Client: The target is the bacterial NADP-dependent 3-hydroxy acid dehydrogenase YdfG: MELRDRVAVVTGAGGGIGRALVTALADAGARVAATDLTAPDHEHAVLSRALDVTDADATAALLDEVACEVGPVDVYLANAGVGAGTDPVETPDAVWDTVLDVNLRAHITAARLLLPGWLARGEGYFVSTASAAGLLTQIGSAPYAVSKHAAVAFAEWLSVTYGSRGVRVTTVCPMGVATPMLETDPDGMGATATGAVRAAGEVLSPAAVAAAVVEGIGREQFLVLPHAEVLAFFRRKGEDYERWLAGMRRLQDRVGGS

The starting minibinder is: GSSSADFIFSPQYSALFRVYMSEDLAEMSEEDRELALEILDNLYAALKRDLDSPEPKGVFNMTKDQLRAVMADVEELRARIEAS

The two are predicted to dock like this:
Amino acid sequence: MELRDRVAVVTGAGGGIGRALVTALADAGARVAATDLTAPDHEHAVLSRALDVTDADATAALLDEVACEVGPVDVYLANAGVGAGTDPVETPDAVWDTVLDVNLRAHITAARLLLPGWLARGEGYFVSTASAAGLLTQIGSAPYAVSKHAAVAFAEWLSVTYGSRGVRVTTVCPMGVATPMLETDPDGMGATATGAVRAAGEVLSPAAVAAAVVEGIGREQFLVLPHAEVLAFFRRKGEDYERWLAGMRRLQDRVGGS
Amino acid sequence: GSSSADFIFSPQYSALFRVYMSEDLAEMSEEDRELALEILDNLYAALKRDLDSPEPKGVFNMTKDQLRAVMADVEELRARIEAS
Repeated sequence: MELRDRVAVVTGAGGGIGRALVTALADAGARVAATDLTAPDHEHAVLSRALDVTDADATAALLDEVACEVGPVDVYLANAGVGAGTDPVETPDAVWDTVLDVNLRAHITAARLLLPGWLARGEGYFVSTASAAGLLTQIGSAPYAVSKHAAVAFAEWLSVTYGSRGVRVTTVCPMGVATPMLETDPDGMGATATGAVRAAGEVLSPAAVAAAVVEGIGREQFLVLPHAEVLAFFRRKGEDYERWLAGMRRLQDRVGGS
Repeated sequence: GSSSADFIFSPQYSALFRVYMSEDLAEMSEEDRELALEILDNLYAALKRDLDSPEPKGVFNMTKDQLRAVMADVEELRARIEAS
């Protein structure tokens, strides 16, 4: 999809990857509505609004407002996400509900609201920010790993079902990203890496991830992997699942503190 | 609640993940072995930048002792892959 003069909505736009997505989309000529729990302050957004993505009525009202003030939504970037919880024994159901509601349910809600109009026009673009954890799992949090797999599965299902009817889908699966907004502690230790795409094994900046997403949208590429090694690891998982799990168990022993 | 995001989303986890998954990758093909060595070399260089920084923690959010431990893991694995 050519992004010039397109109307884009970005959720989770107040931080890290989300702020970089608004900048990169605007630089590509899109008109961007930026949303987060608190209305984002972004110089390149044409509209900024508070949105809880788990609130379906609020999402519907936002999409109607964007349609009136900017134009019908062409691209929806479901980038809002949370990480919480640990193992299934210790993690409360309320934490599971929150993680699943933000990382999965919110994507389903947005698609339900947008698809009727997109299918009638024969054009629309759904973008999800999943994670490398959605392909490779992640040690430490069952709700996060499960929710990101489900987000990848939902994006894939949309692409298979509606792709021949003009609905395009991208899911981005980043690995470690240097983000100042993920520095939630008072010592402020996270430094933003400079925005160049680096060789395999590097920590990427939010700007580098956003550039990969915009390029992927332009190519109508379903799976965007900003870290080149993710594809190789995913191929390895598929070739010898038992050996891959054995490697992950060694990693569990190294990081789990057992 | 307040996140364990440093553990779940952290560059520290990504560094350790790359070490442990590169061993399995290196046993697939010569091209994958070369990619594994490239991943480890780039990771080592990035860890060394944090180790050489005057800051207590850098991009990986690790102490100098933690950085040295992961760098030793990278060196050991790299040597095993080259010897195979």

Consultant: Every structure and outcome here comes from computational prediction, with a score deciding each verdict in place of an assay.

Client: What does Ile8Asn + Leu43Gln do to the binder?

Consultant: The predicted effect is strongly positive, and this design becomes the baseline. Loop residue Ile8 lies against target Gly83, Ser141 and Tyr144, whereas Asn8 only grazes Gln138 and Tyr144. In helix 2, position 43 trades a faint contact with target Gly201 for one with Glu202. Neither explains the gain, though binder Phe17 and Met21 now also reach target Trp244, which may improve hydrophobic packing.

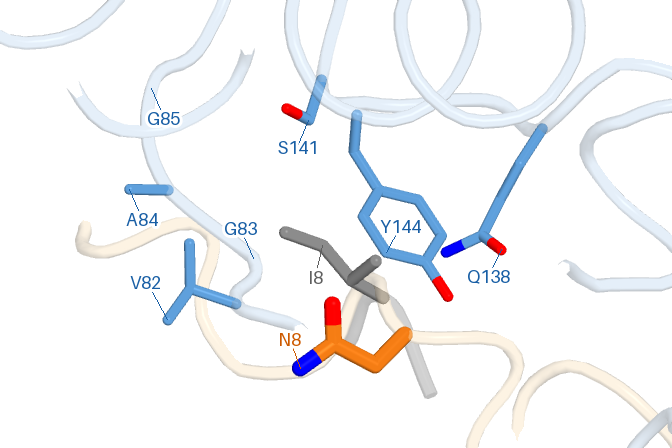
Ile8Asn near target Gly83, Gln138 and Tyr144, with the old side chain gray, the new one orange and target residues blue. Dashes in these pictures mark polar contacts in a single prediction; some don't hold up in repeat predictions, and the text doesn't count them.

Client: And Leu16Val + Asp32Asn?

Consultant: That design is far inferior by the score and has no reliable binding pose. In the baseline, Leu16 in helix 1 touches target Val255, and Asp32 in helix 2 pairs with target Arg235. Valine is shorter and less suited to helices, while asparagine lacks the charge, so either could be responsible.

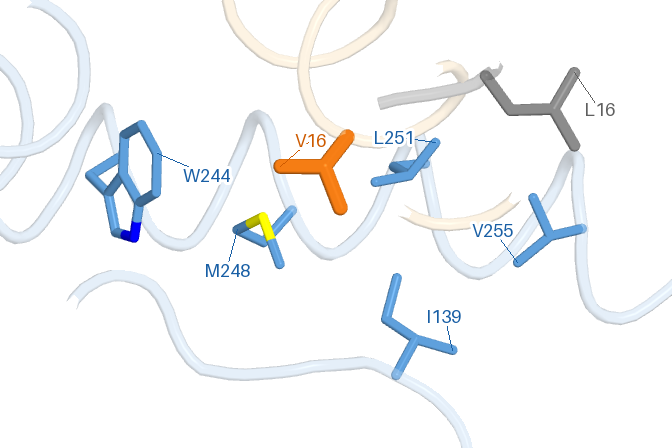
Leu16Val with target Ile139, Leu251 and Val255.

Client: How does Pro11Leu + Ile39Leu fare?

Consultant: It is predicted to impair binding severely, and the binder cannot be placed with confidence. Pro11 in helix 1 normally rests on target Val203, and Ile39 in helix 2 on target Glu229 and Phe233. Both sites stay hydrophobic, so side-chain shape or proline's rigidity may matter.

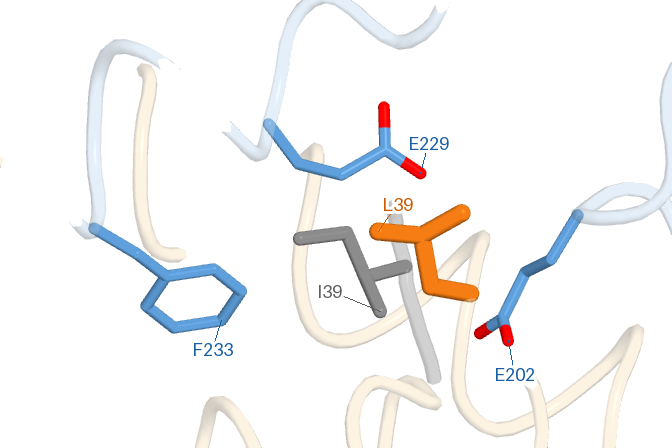
Ile39Leu beside target Glu202, Glu229 and Phe233.

Client: What about Phe7Tyr + Met21Phe + Ala69Glu?

Consultant: The predicted effect is strongly negative. Loop residue Tyr7 settles against target Gly83 and Tyr144, and Glu69 in helix 3 gains a salt bridge to target Arg254. However, Phe21 in helix 1 loses methionine's contact with target Leu251, and binder Leu16 leaves target Val255. The rigid ring may fit less well, but its effect is not isolated.

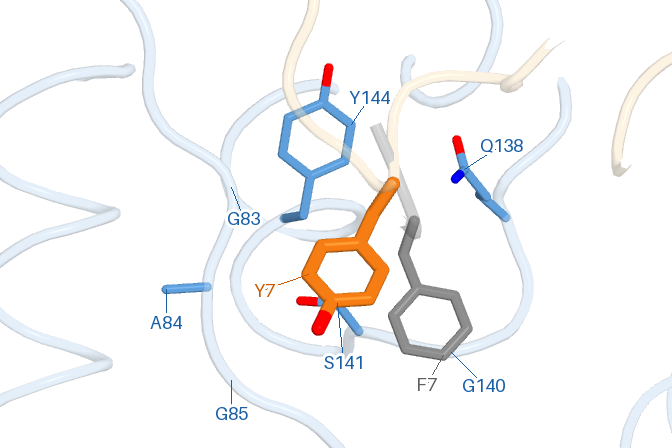
Phe7Tyr near target Gly83, Gln138 and Tyr144.

Client: What happens with Ser4Thr + Ser14Val + Ile39Asn?

Consultant: This design is inferior by the score, and the binder shifts. Loop residue Thr4 gains hydrogen bonds to target Gly81. In helix 1, Val14 touches target Met175 but cannot make serine's hydrogen bond to the target's Gly176 backbone. Asn39 gives up target Phe233 and scarcely reaches Glu229. Those losses plausibly outweigh the new bonds.

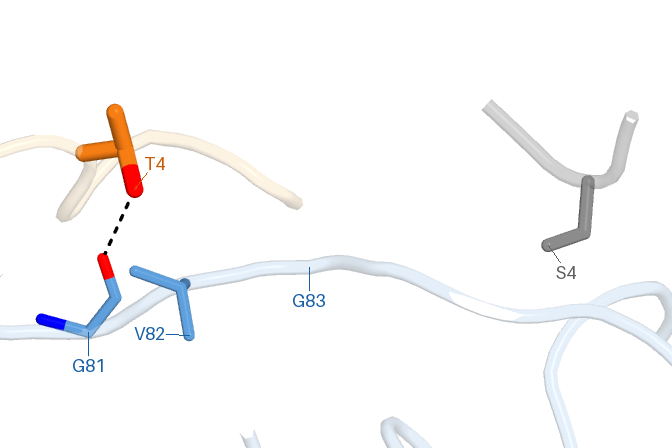
Ser4Thr beside target Gly81, Val82 and Gly83.

Client: And Arg18Phe + Gln43Leu?

Consultant: They are predicted to impair binding greatly. Arg18 in helix 1 forms a salt bridge with target Glu229 and a hydrogen bond to the target's Glu202 backbone, neither of which a phenyl ring can supply. In a shifted pose, Phe18 meets target Ala200 and the restored Leu43 meets target Ala196. Losing the polar anchor is a likely cause, though the reversal at 43 may contribute.

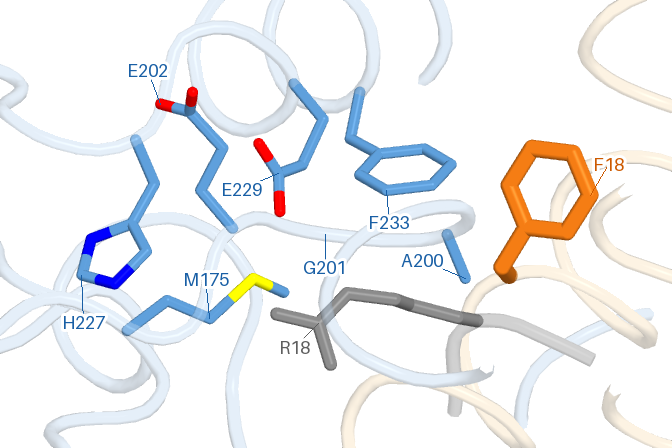
Arg18Phe among target Ala200, Glu202 and Glu229.

Client: What does Phe9Tyr + Tyr13Pro + Arg18Gln give?

Consultant: A far inferior score, with no dependable pose. Baseline loop residue Phe9 nestles against target Ala132, Ala133, Gln138 and Met175. Tyr13 in helix 1 contacts target Gln138, Ile139 and Leu251 and hydrogen-bonds to the Ile139 backbone. Proline removes that aromatic side chain and may distort the helix, while Gln18 drops the charge that complements target Glu229.

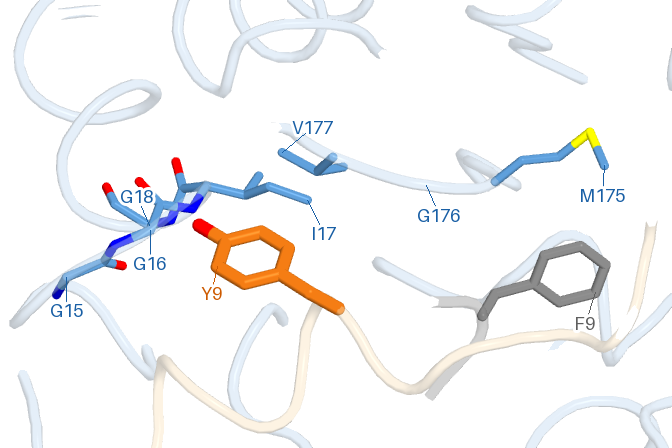
Phe9Tyr near target Met175, Gly176 and Val177.

Client: How about Ser14Gly + Leu35Trp + Gly58Leu?

Consultant: The predicted effect is very negative. Gly14 loses the hydrogen bond to target Gly176, and loop position 58 makes no lasting target contact either way. In helix 2, Leu35 only brushes target Ala232, whereas Trp35 reaches Ala199 and Glu229. The binder moves and its Arg18 loses the bond to target Glu202, so the added bulk may disturb existing contacts.

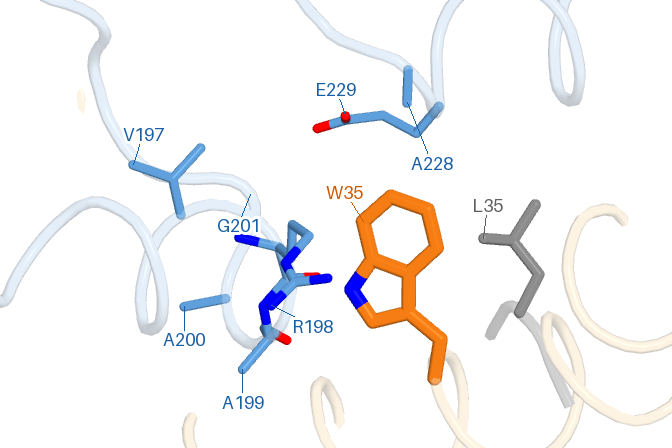
Leu35Trp near target Ala199, Ala200 and Glu229.

Client: And Tyr13His + Arg18Phe + Leu35Trp?

Consultant: By the score it is far inferior, and no trustworthy pose emerges. Histidine offers less hydrophobic surface to target Ile139 and Leu251 and probably cannot reach tyrosine's hydrogen-bond partner. Phe18 again removes the charge facing target Glu229, and Trp35 again adds bulk. The three effects cannot be separated.

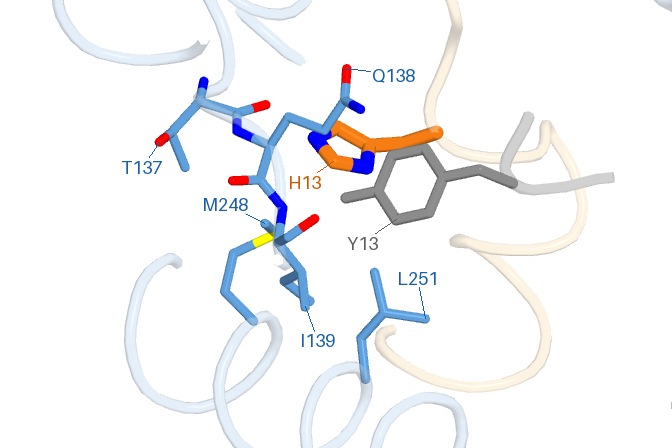
Tyr13His beside target Gln138, Ile139 and Leu251.

Client: What comes of Phe7Tyr + Met28Gly + Val59Ile?

Consultant: The combination is predicted to improve binding, so all three mutations join the baseline. Loop residue Ile59 keeps valine's contact with target Leu182 and adds Val203. Tyr7 just skims target Gln138. In another loop, Gly28 surrenders most of methionine's contact with target Arg236 and Glu239, but binder Asp24 now pairs with Arg236 instead of Arg250, and binder Leu25 also reaches Arg236. Glycine may make room for this rearrangement, although no single mutation can take the credit.

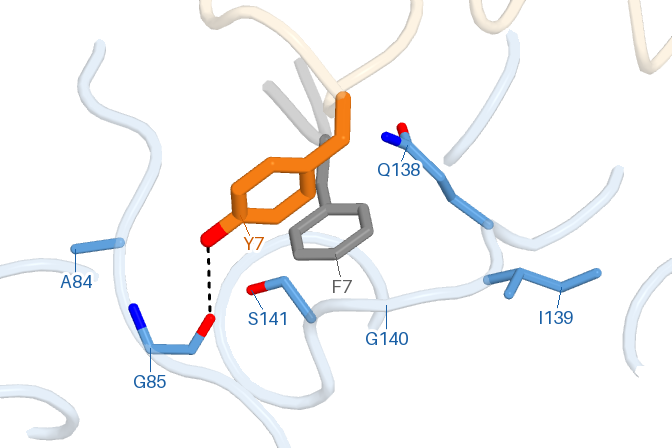
Phe7Tyr beside target Gln138, Gly140 and Ser141.

Client: What about Phe17Trp + Glu23Phe + Leu25Glu?

Consultant: Predicted binding is badly impaired, leaving the pose uncertain. All three sit in helix 1. Phe17 occupies a hydrophobic pocket of target Leu136, Met175, Phe233, Trp244, Met248 and Leu251, where tryptophan may be too large. Glu25 puts a charge where leucine covers target Ala232 and Phe233. Glu23 has only marginal contact with target Arg250 and Arg254, making its replacement a weaker suspect.

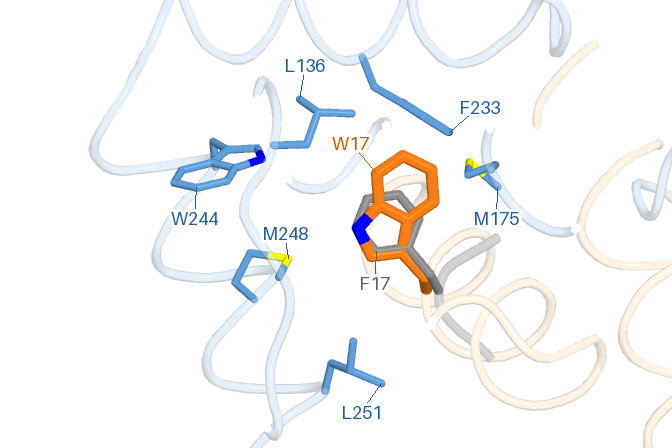
Phe17Trp among target Leu136, Phe233, Trp244 and Met248.

Client: And Tyr7Leu + Asn8Ile + Pro56Glu?

Consultant: The predicted effect is about neutral despite a shifted pose, and the baseline stays. Leu7 grazes target Gln138 as tyrosine does, and loop position 56 has no consistent target contact. Ile8 regains target Gly83 and Ser141 alongside Tyr144 without a net benefit, suggesting that this stretch tolerates different side chains.

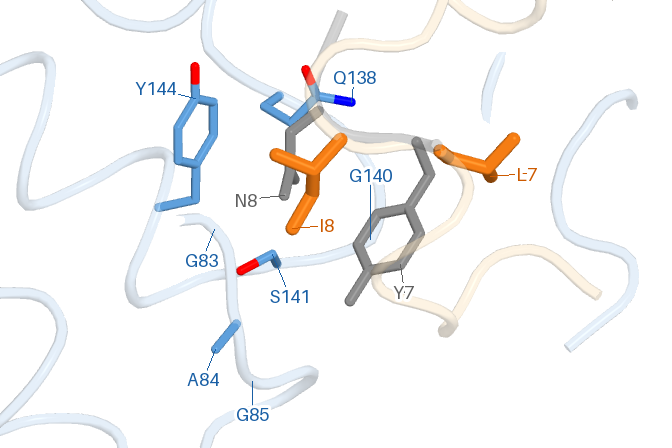
Asn8Ile and Tyr7Leu near target Gly83, Gln138, Ser141 and Tyr144.

Client: How does Phe9Leu + Pro11Met + Glu23Lys compare?

Consultant: It scores about level with the baseline and is not carried forward. Leu9 loses phenylalanine's target contacts, and Lys23 brings a like charge near target Arg250. Met11, however, extends beyond target Val203 to Gly176, Val177 and Ala178, which may compensate. It also shows that proline is not indispensable there.

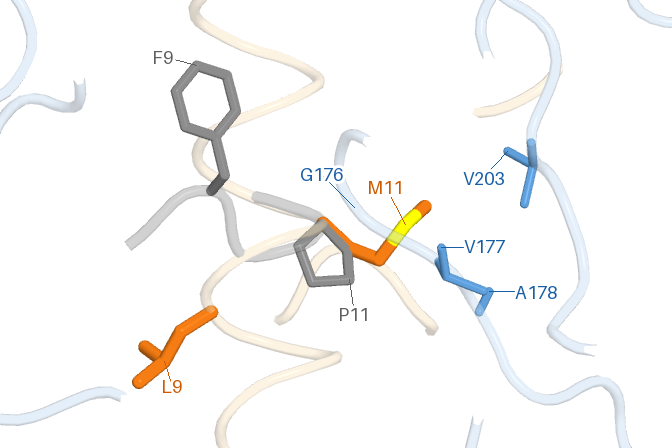
Phe9Leu and Pro11Met with target Gly176, Val177, Ala178 and Val203.

Client: What does Met21Phe + Ala46Ser do?

Consultant: It is predicted to impair binding. Phe21 keeps methionine's neighbors, target Phe233, Trp244, Gly247, Met248 and Leu251. In helix 2, Ser46 turns alanine's contact with target Glu202 into a hydrogen bond. Binder Leu25 leaves target Arg236, but the contacts otherwise explain little. Both designs with Phe21 lose ground, hinting that methionine's flexibility helps.

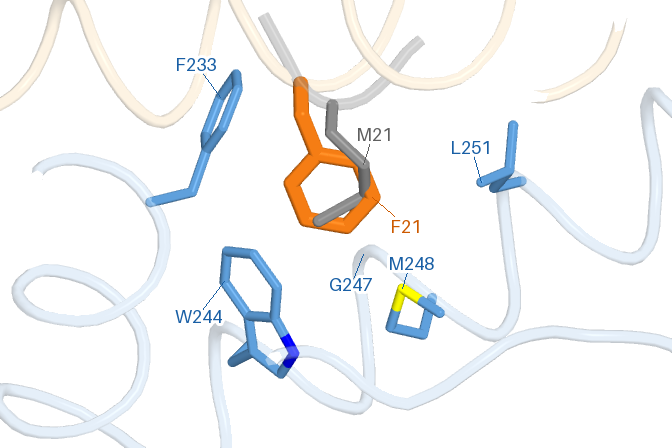
Met21Phe among target Phe233, Trp244, Met248 and Leu251.

Client: And Tyr7Phe + Leu16Phe + Phe17Gln?

Consultant: The score rates this design inferior. The binder shifts, with Phe7 reaching target Gly16, Ile17 and Val177, and Phe16 adding target Leu251 to Val255. Gln17 hydrogen-bonds to the target backbone at Leu136 and Thr137 but loses Met175, Phe233 and Trp244. Polar bonds seem a poor substitute for filling that pocket.

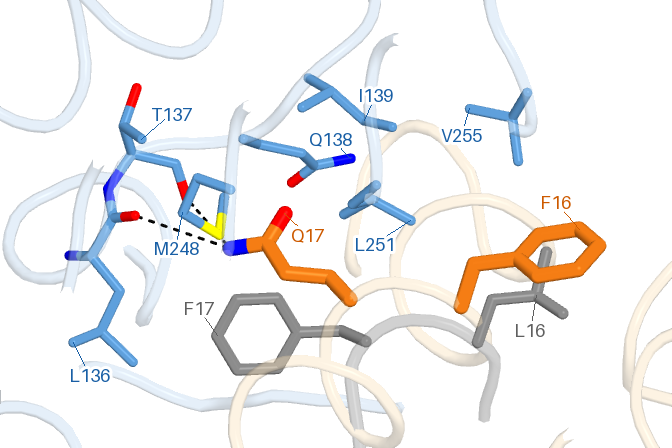
Phe17Gln and Leu16Phe near target Leu136, Thr137, Leu251 and Val255.

Client: What about Phe9Ala + Leu25Gln + Glu27Tyr?

Consultant: Here the predicted effect is negative, and the pose changes. Ala9 keeps the backbone hydrogen bond to target Gln138 but loses Ala132, Ala133 and Met175. Gln25 stays on target Ala232 and Phe233, bonding to the latter's backbone, but loses Arg236. In helix 1, Tyr27 lies against target Arg243, which glutamate only brushes. Reduced hydrophobic burial at 9 and 25 is a plausible cause.

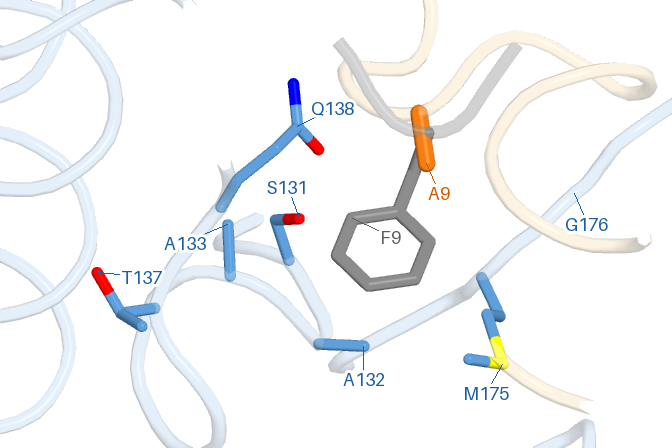
Phe9Ala beside target Ala132, Ala133, Gln138 and Met175.

Client: Which design is best overall?

Consultant: The one carrying Phe7Tyr + Ile8Asn + Met28Gly + Leu43Gln + Val59Ile. It is far superior to the start by the score, with a confidently predicted interface: GSSSADYNFSPQYSALFRVYMSEDLAEGSEEDRELALEILDNQYAALKRDLDSPEPKGIFNMTKDQLRAVMADVEELRARIEAS

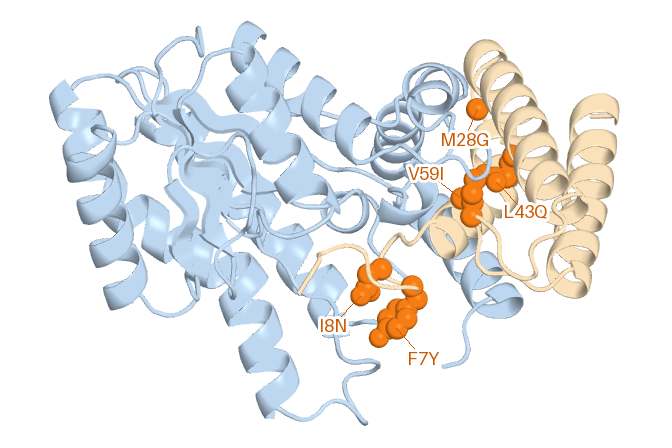
The final complex, with the target pale blue, the binder pale orange and side chains that differ from the start as orange spheres.

Client: So what does this target want from a binder?

Consultant: The predictions favor a hydrophobic face on binder helix 1, with Phe17 and flexible Met21 against target Phe233, Trp244, Met248 and Leu251, flanked by Tyr13, Leu16 and Leu25. Binder Phe9 covers target Ala132 and Ala133, Ile39 meets target Phe233, and Ile59 lies on target Leu182 and Val203.

Around that core, they favor complementary polar groups: binder Ser14 for the target's Gly176 backbone, Arg18 for target Glu229, and Asp24 and Asp32 for target Arg236 and Arg235. Binder positions 7, 8 and 56 appear more forgiving.

Since the mutations come in groups, the warnings are inferences: avoid polar residues at binder positions 17, 25 and 39, larger rings at 17, 21 and 35, and replacing Tyr13, Ser14 or Arg18. New hydrogen bonds or salt bridges do not reliably improve predicted binding, especially when core packing is lost.